# Editing a nanobody against a predicted ribosomal protein

The target was a predicted ribosomal protein from Clostridium.

Target sequence: MKNKFLGFIGLIKRAGKLLEGYNICEEKIKKNKVYFIVMCHDISENTWNKFLNYSNKYKIPIAKLSYSKEELGNAIGTKEIKVVGVADKNMGKKLYDLWQKEEKL

Starting nanobody, numbered sequentially along the chain: EVQLVESGGGLVKPGGSLRLSCAASGFEFDFDAAAWFRQAPGKEREFVSAIRNSRRTEYADSVKGRFTISRDNAKNSLYLQMNSLRAEDTAVYYCARSFNLQLLHRPKKYQYWGQGTLVTVSS

In silico complex, binder last:
């Protein structure tokens, strides 16, 4: 788990700009305070579809990661996490750029 | 409301070039997946090319090396430069955008579509 993407999520948390979990992400999405939504690889279909609908409605980029809930959780000092949101536009863009370098189109 | 409008289609001889544009309005696209699809008469809509917000691009094999996708977020626009055109490139070309950054080659995953611009490649 030594990579730039997961390390940057940890930095977003330390800057106070990471939204951790389903409920806070849902709340802040509705207030237009989320700029990127990412979910663990092992997210349930129901949760994915719920946030995909929010993504479409509020026009917020969304991606499913290649990391498990445990890998994502470890990056931010928790046992596991399924959904995180980025509450800062520039940090959201940087995280998006890092994600793209790991993924193929 | 969000609108996508294509332009730049027309009649061109084989070997020629066209540049398609797709202007967005009603939302300033920044972090999204953007793509071109095309549909010839009697055929299913097929993937042409996609781009994300960091110059990551993908092309259908049939157009690789001849077509170039690009975007200009400041102008809220998507482009397709089409060179070395062939008769089989004749189709209505559609631009599309989605906030779902997965599965860029699948038309069902795109929420926003233009009405299309006709490209005819004929002698």
């Amino acid at each position: 788990m030594k990579n730039k993407f997961l390390g940057f999520i940890g930095l977003i948390k330390r800057a106070g700009k990471l939204l951790e979990g389903y409920n806070i992400c849902e709340e802040k999405i509705k207030k237009n305070k989320v700029y990127f939504i990412v979910m663990c690889h092992d997210i349930s279909e129901n949760t994915w579809n719920k946030f995909l609908n929010y993504s479409n409605k509020y026009k917020i980029p969304i991606a499913k990661l290649s990391y498990s809930k445990e890998e994502l959780g470890n990056a931010i000092g928790t046992k596991e996490i399924k959904v995180v949101g980025v509450a800062d536009k520039n940090m959201g863009k940087k995280l998006y750029d890092l994600w793209q370098k790991e993924e193929k189109l | 409301e969000v609108q996508l409008v294509e332009s730049g289609g027309g009649l061109v001889k084989p070997g020629g070039s066209l540049r398609l544009s797709c202007a967005a309005s009603g939302f300033e696209f920044d972090f999204d997946a953007a793509a071109w699809f095309r549909q010839a008469p009697g055929k299913e809509r097929e993937f042409v090319s996609a781009i994300r917000n960091s110059r990551r691009t993908e092309y259908a094999d049939s157009v690789k090396g001849r077509f170039t996708i690009s975007r200009d977020n400041a102008k809220n626009s998507l482009y397709l430069q089409m060179n070395s055109l062939r008769a089989e490139d004749t189709a209505v070309y559609y631009c599309a955008r989605s906030f779902n950054l997965q599965l860029l080659h699948r038309p069902k995953k795109y929420q926003y579509w233009g009405q299309g611009t006709l490209v005819t490649v004929s002698s």

All structures and binding outcomes were predicted by computation, not measured experimentally.

## Candidate 1

Phe31Glu + Asn53Gly + Glu58Leu, in the binder's CDR1 and CDR2 loops, was predicted to bind about as well as the start, which remained the working design. Glu31 kept the phenylalanine's contacts with target Lys93 and Tyr96 but lost Pro61. Gly53 preserved a backbone hydrogen bond to Tyr96 but no longer packed against it, while Leu58 newly reached target Leu105. Losses and gains may have cancelled.

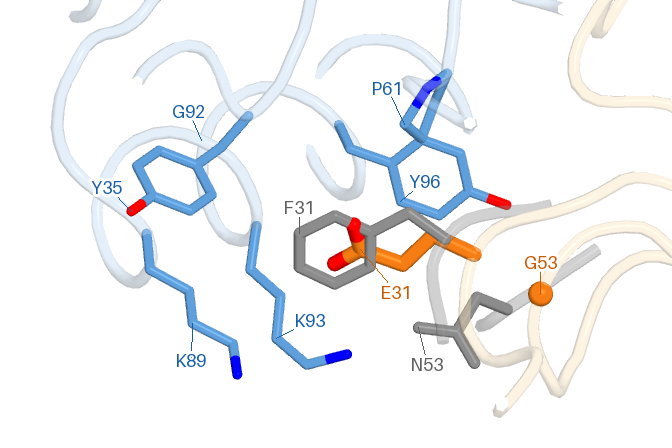
Phe31Glu + Asn53Gly near target Pro61, Lys93 and Tyr96, with old side chains gray, new ones orange and target residues blue. Only one of the repeated predictions is pictured each time, with dashes for its possible hydrogen bonds; some don't hold up in repeat predictions, and the text doesn't count them.

## Candidate 2

Asp30Thr + Arg56Ser + Gln102Leu, one edit in each CDR, was predicted to bind far worse. The candidate could not be placed reliably on the target. Previously, Arg56 had hydrogen-bonded to the backbone of target Gln100 and Glu103, and Gln102 to that of Lys64, while Asp30 had no steady partner. Losing those bonds was a plausible cause, but no edit was isolated.

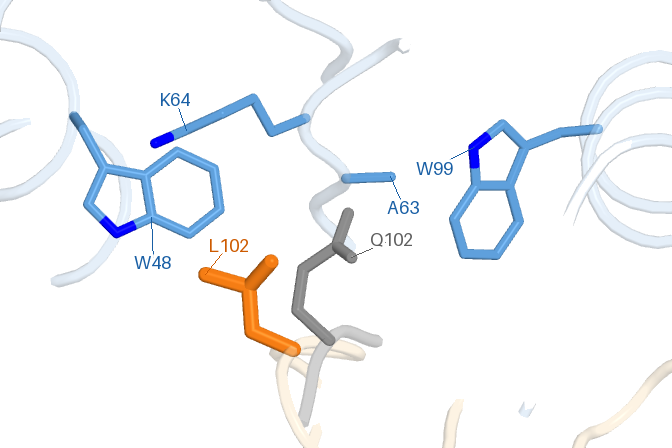
Gln102Leu overlaid on the earlier pose, beside target Trp48, Ala63 and Lys64.

## Candidate 3

Gln102Asn, in CDR3, was predicted to bind better and entered the working design. Asparagine kept the hydrogen bond to the backbone of target Lys64 and added packing against Ala63 and Lys64. Being one methylene shorter, it probably fitted this target strand more snugly while offering the same amide group.

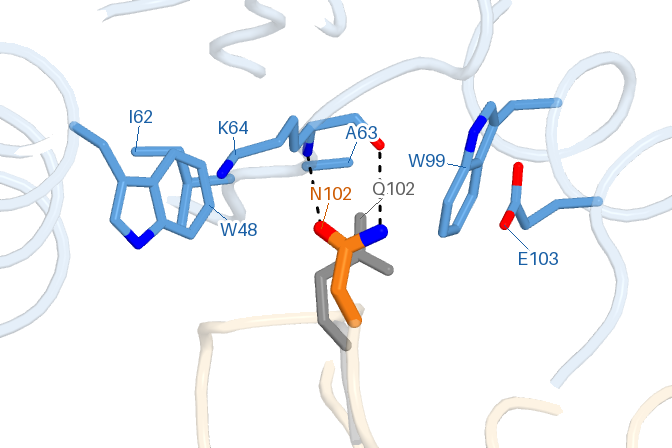
Gln102Asn with target Ile62, Ala63 and Lys64.

## Candidate 4

With Leu101Phe in CDR3, the candidate was far inferior by the score. Leucine had nestled among target Phe36, Pro61, Tyr96 and Trp99, its backbone hydrogen-bonded to that of Ile62. Phenylalanine left the binding geometry uncertain. Although also hydrophobic, its rigid ring was probably too bulky for this largely aromatic pocket.

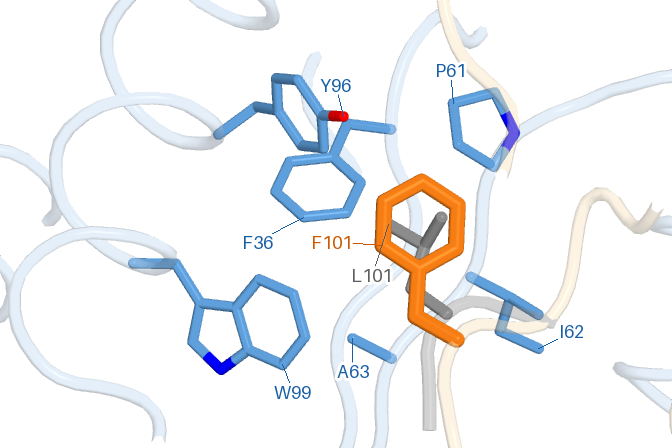
Leu101Phe overlaid on the earlier pose, among target Phe36, Pro61, Tyr96 and Trp99.

## Candidate 5

The CDR3 edit Phe99Tyr was predicted to bind far worse. Both rings lay against the target loop of Lys59, Ile60 and Pro61, and both residues made a main-chain hydrogen bond with Ile62. The added hydroxyl may have been costly to accommodate, but the contacts did not explain the drop.

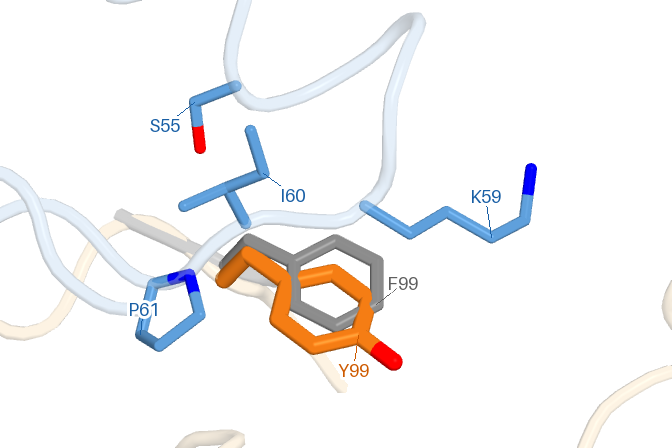
Phe99Tyr beside target Ser55, Lys59, Ile60 and Pro61.

## Candidate 6

Phe99Ser made the binder far inferior by the score. No dependable model of the complex emerged. Serine could in principle make the same backbone bond to target Ile62, so the likelier loss was the broad nonpolar face that phenylalanine had laid against Lys59, Ile60 and Pro61.

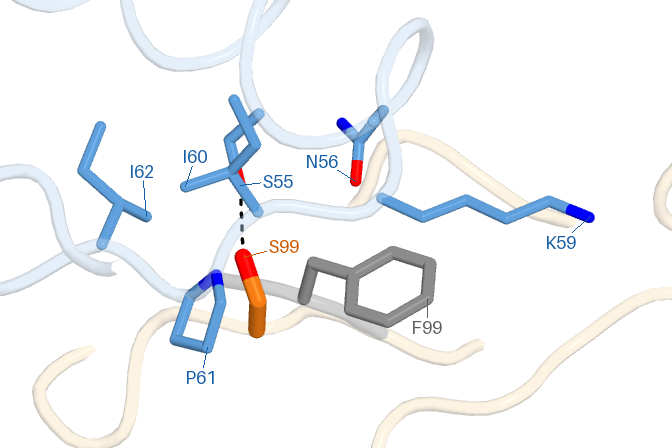
Phe99Ser with target Lys59, Ile60, Pro61 and Ile62.

## Candidate 7

Arg56Asn + Phe99Met + Leu101Lys was predicted to bind far worse. Its position on the target was unresolved. The edits shortened the CDR2 side chain that had reached target Gln100 and Glu103, replaced the ring beside Pro61 with a flexible chain, and put a charge where leucine had met Phe36, Tyr96 and Trp99. Burying lysine is usually costly, although the three effects could not be separated here.

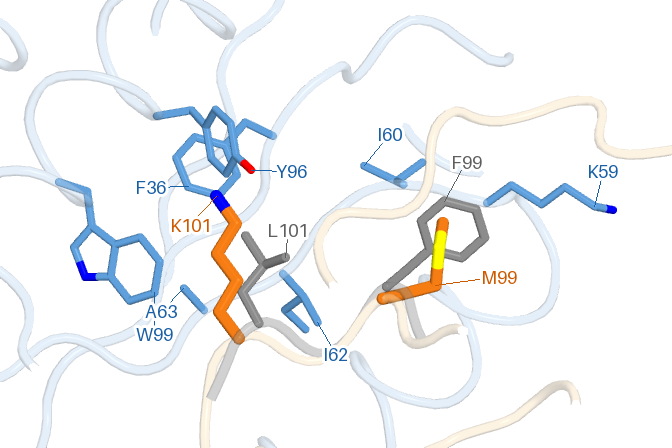
Phe99Met + Leu101Lys overlaid on the earlier pose, near target Phe36, Ile60, Tyr96 and Trp99.

## Candidate 8

By the score, Phe31Leu + Glu58Ile + Phe99Ile was far inferior. In the working design, Phe31 had touched target Pro61, Gly92, Lys93 and Tyr96, Glu58 had touched Leu105, and Phe99 had covered the Lys59 to Pro61 loop. The new contacts were too uncertain to interpret. Given the earlier single edits, losing Phe99 might have been enough to cause the drop.

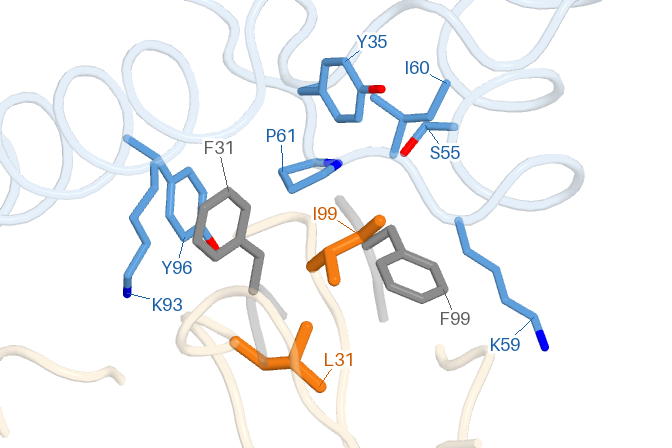
Phe31Leu + Phe99Ile near target Lys59, Pro61, Lys93 and Tyr96.

## Candidate 9

The binder carrying Phe99Trp was predicted to bind far worse. Phenylalanine's packing on target Lys59, Ile60 and Pro61 gave way to an ill-defined complex. Together with tyrosine and serine, tryptophan suggested that this site required the particular size and nonpolar character of a phenyl ring.

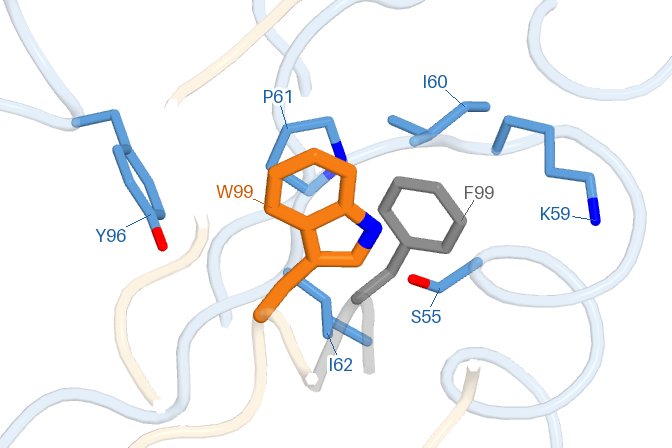
Phe99Trp with target Lys59, Ile60, Pro61 and Tyr96.

## Candidate 10

Arg56Asn alone was superior by the score and joined Gln102Asn in the working design. In CDR2, asparagine retained the hydrogen bond to the backbone of target Gln100 and the packing against Gln100 and Leu105. The bond to target Glu103 disappeared, as did one from binder Arg52 to Gln100, so the contacts offered no clear reason for the gain. The result did suggest that candidate 7 had suffered from its CDR3 edits.

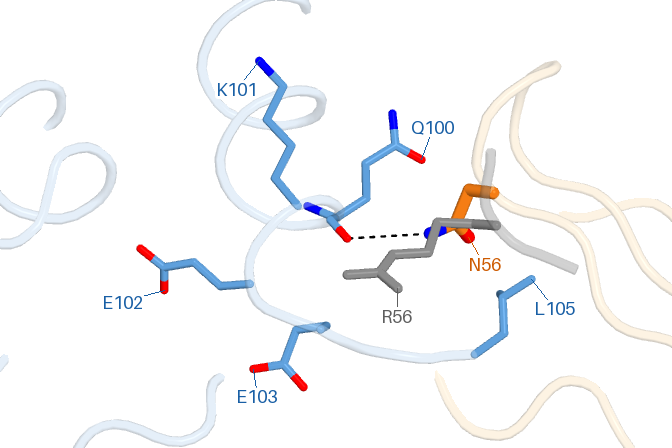
Arg56Asn beside target Gln100, Glu103 and Leu105.

## Candidate 11

Arg52Tyr + Glu58Asp + Tyr112Thr was predicted to bind far worse. No trustworthy arrangement was found. In CDR2, Arg52 had rested against target Tyr96, Trp99 and Leu105, and Glu58 against Leu105, whereas Tyr112 in CDR3 had only grazed target Asn56 and Lys59. A stiff ring may have fitted poorly where the flexible arginine had lain, but either shortened side chain could also have contributed.

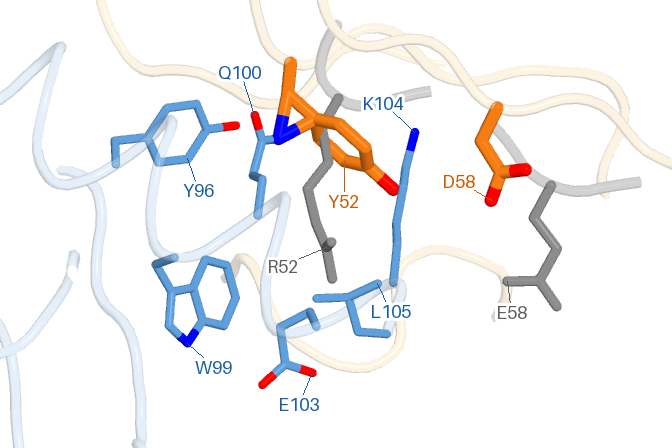
Arg52Tyr + Glu58Asp near target Tyr96, Trp99 and Leu105.

## Candidate 12

Phe99Tyr, now in the binder carrying Arg56Asn, was again far inferior by the score. Tyrosine once more preserved the packing on target Lys59, Ile60 and Pro61 and the backbone bond with Ile62. The repeat showed that matching contacts need not mean matching predicted affinity.

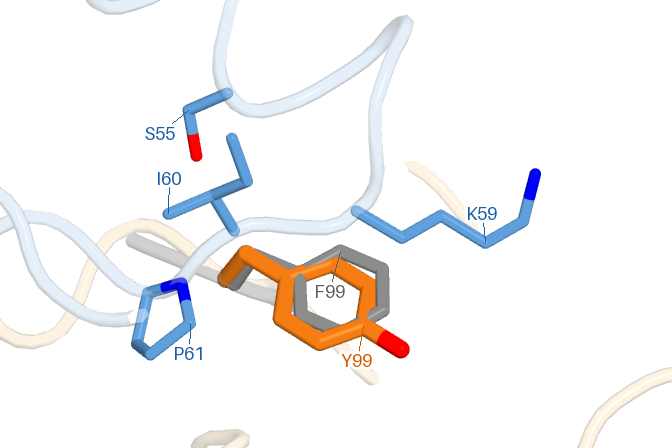
Phe99Tyr with target Ser55, Lys59, Ile60 and Pro61.

## Candidate 13

Phe27Asp, in CDR1, was predicted to bind worse. Phenylalanine had packed against target Lys59, which aspartate scarcely reached, although binder Asp30 gained a salt bridge with target Lys89. Lysine has a long hydrocarbon stem beneath its charge, and here it seemed better served by a ring than by a short acid.

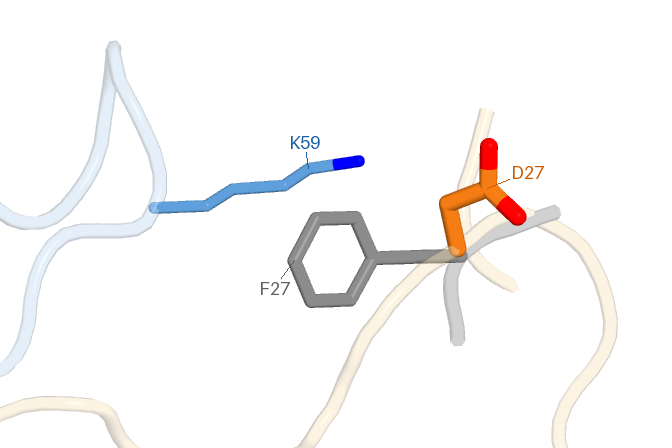
Phe27Asp beside target Lys59.

## Candidate 14

The combination Asp30Gln + Asn100Leu + Leu101Trp was far inferior by the score. It yielded no convincing complex. The edits removed the charge that had paired Asp30 with target Lys93, changed the CDR3 residue lying against helical target residues Trp48 and Leu52, and enlarged the one in the Phe36, Tyr96 and Trp99 pocket. Crowding by tryptophan would agree with candidate 4, though it was not tested alone.

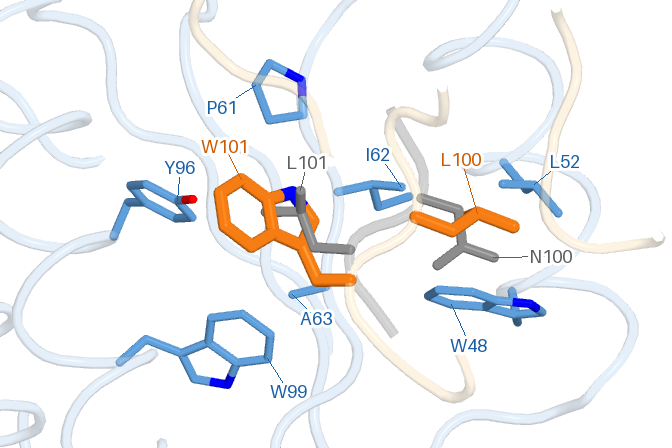
Asn100Leu + Leu101Trp overlaid on the earlier pose, near target Trp48, Leu52, Tyr96 and Trp99.

## Candidate 15

With Tyr112Trp in CDR3, the candidate was predicted to bind worse. Tyrosine had only brushed target Asn56 and Lys59, while tryptophan packed against Lys59. Elsewhere, binder Phe31 lost contact with target Gly92. The larger ring may have shifted the binder, so that a local gain came at a wider cost.

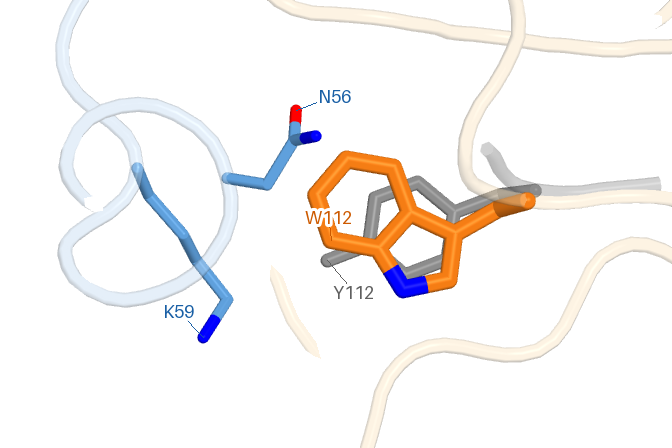
Tyr112Trp with target Asn56 and Lys59.

## Candidate 16

Asn56Ser + Glu58Phe + Phe99Thr was predicted to bind far worse. The model left its placement in doubt. Binder Asn56 had bonded to the backbone of target Gln100, Glu58 had met Leu105, and Phe99 had lain along Lys59, Ile60 and Pro61. Exchanging that ring for small, polar threonine was the leading suspect, though the CDR2 edits could not be cleared.

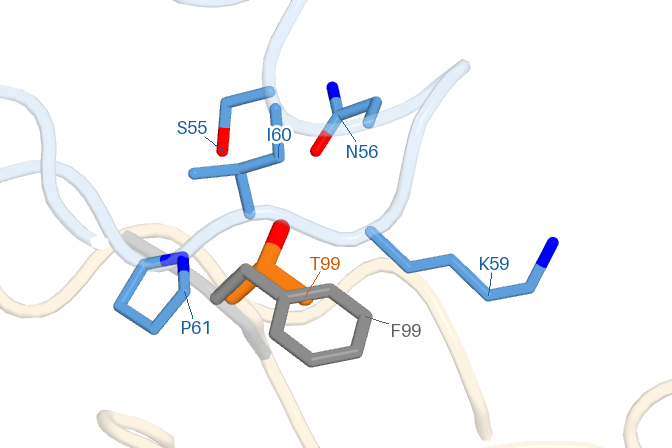
Phe99Thr overlaid on the earlier pose, beside target Lys59, Ile60 and Pro61.

## Candidate 17

Phe31Ile + Glu58Leu + Leu103Gly was predicted to bind better, and all three edits were kept. Ile31 held on to target Pro61, Lys93 and Tyr96 but not Gly92. Leu58, like the glutamate before it, touched target Leu105, and position 103 in CDR3 had no steady partner before or after. Binder Asn56 gained a hydrogen bond to the backbone of target Glu103. A nonpolar partner for Leu105 or a more flexible CDR3 may have helped, but no single edit could be credited.

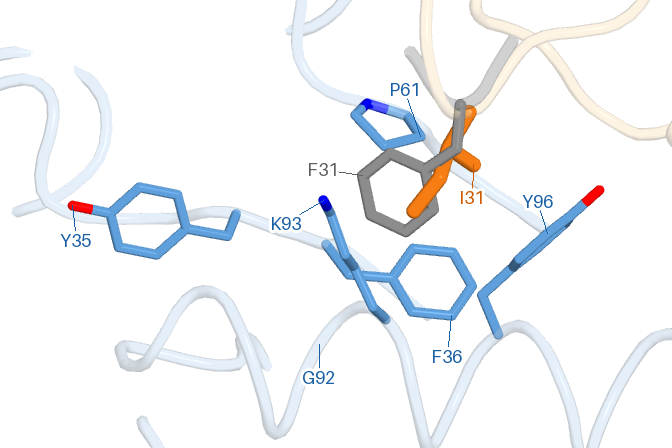
Phe31Ile among target Pro61, Gly92, Lys93 and Tyr96.

## The resulting design

Candidate 17 was the best overall and was predicted to bind far better than the start, with a confidently modelled interface. It carried Phe31Ile + Arg56Asn + Glu58Leu + Gln102Asn + Leu103Gly.

Final sequence: EVQLVESGGGLVKPGGSLRLSCAASGFEFDIDAAAWFRQAPGKEREFVSAIRNSRNTLYADSVKGRFTISRDNAKNSLYLQMNSLRAEDTAVYYCARSFNLNGLHRPKKYQYWGQGTLVTVSS

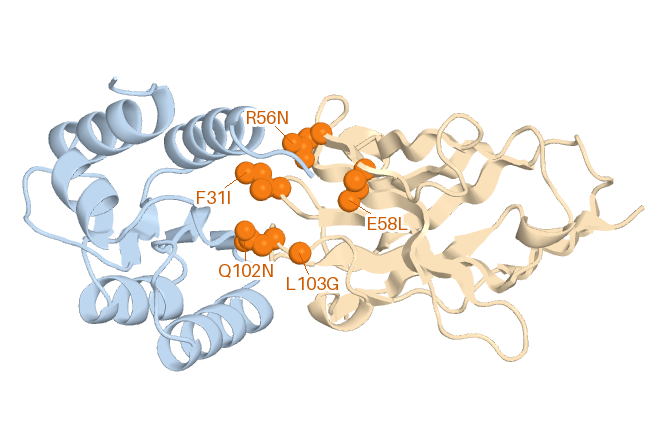
The final complex, with the target pale blue, the binder pale orange and side chains that differ from the start as orange spheres.

## What the predictions favored

The core of the modelled interface was CDR3, whose residues 99 and 101 paired their backbones with target Ile62. The predictions favored phenylalanine at binder position 99 against the target's Lys59 to Pro61 loop, leucine at 101 in the aromatic pocket, and the short amide of asparagine at 102 beside target Ala63 and Lys64.

Around that core, they favored asparagine over arginine at binder position 56, bonding to the target backbone, and phenylalanine over aspartate at 27, against target Lys59. Nonpolar Ile31 and Leu58 suited the binder, but the evidence for them and for Gly103 came only from combined edits, as did the case for keeping Asp30, Arg52 and Asn100.

The changes to avoid were replacing binder Phe99, even with another aromatic residue, putting a bulky ring or probably a charge at 101, and enlarging Tyr112 to tryptophan. Both single edits that improved predicted binding shortened a polar side chain while keeping a hydrogen bond to the target backbone.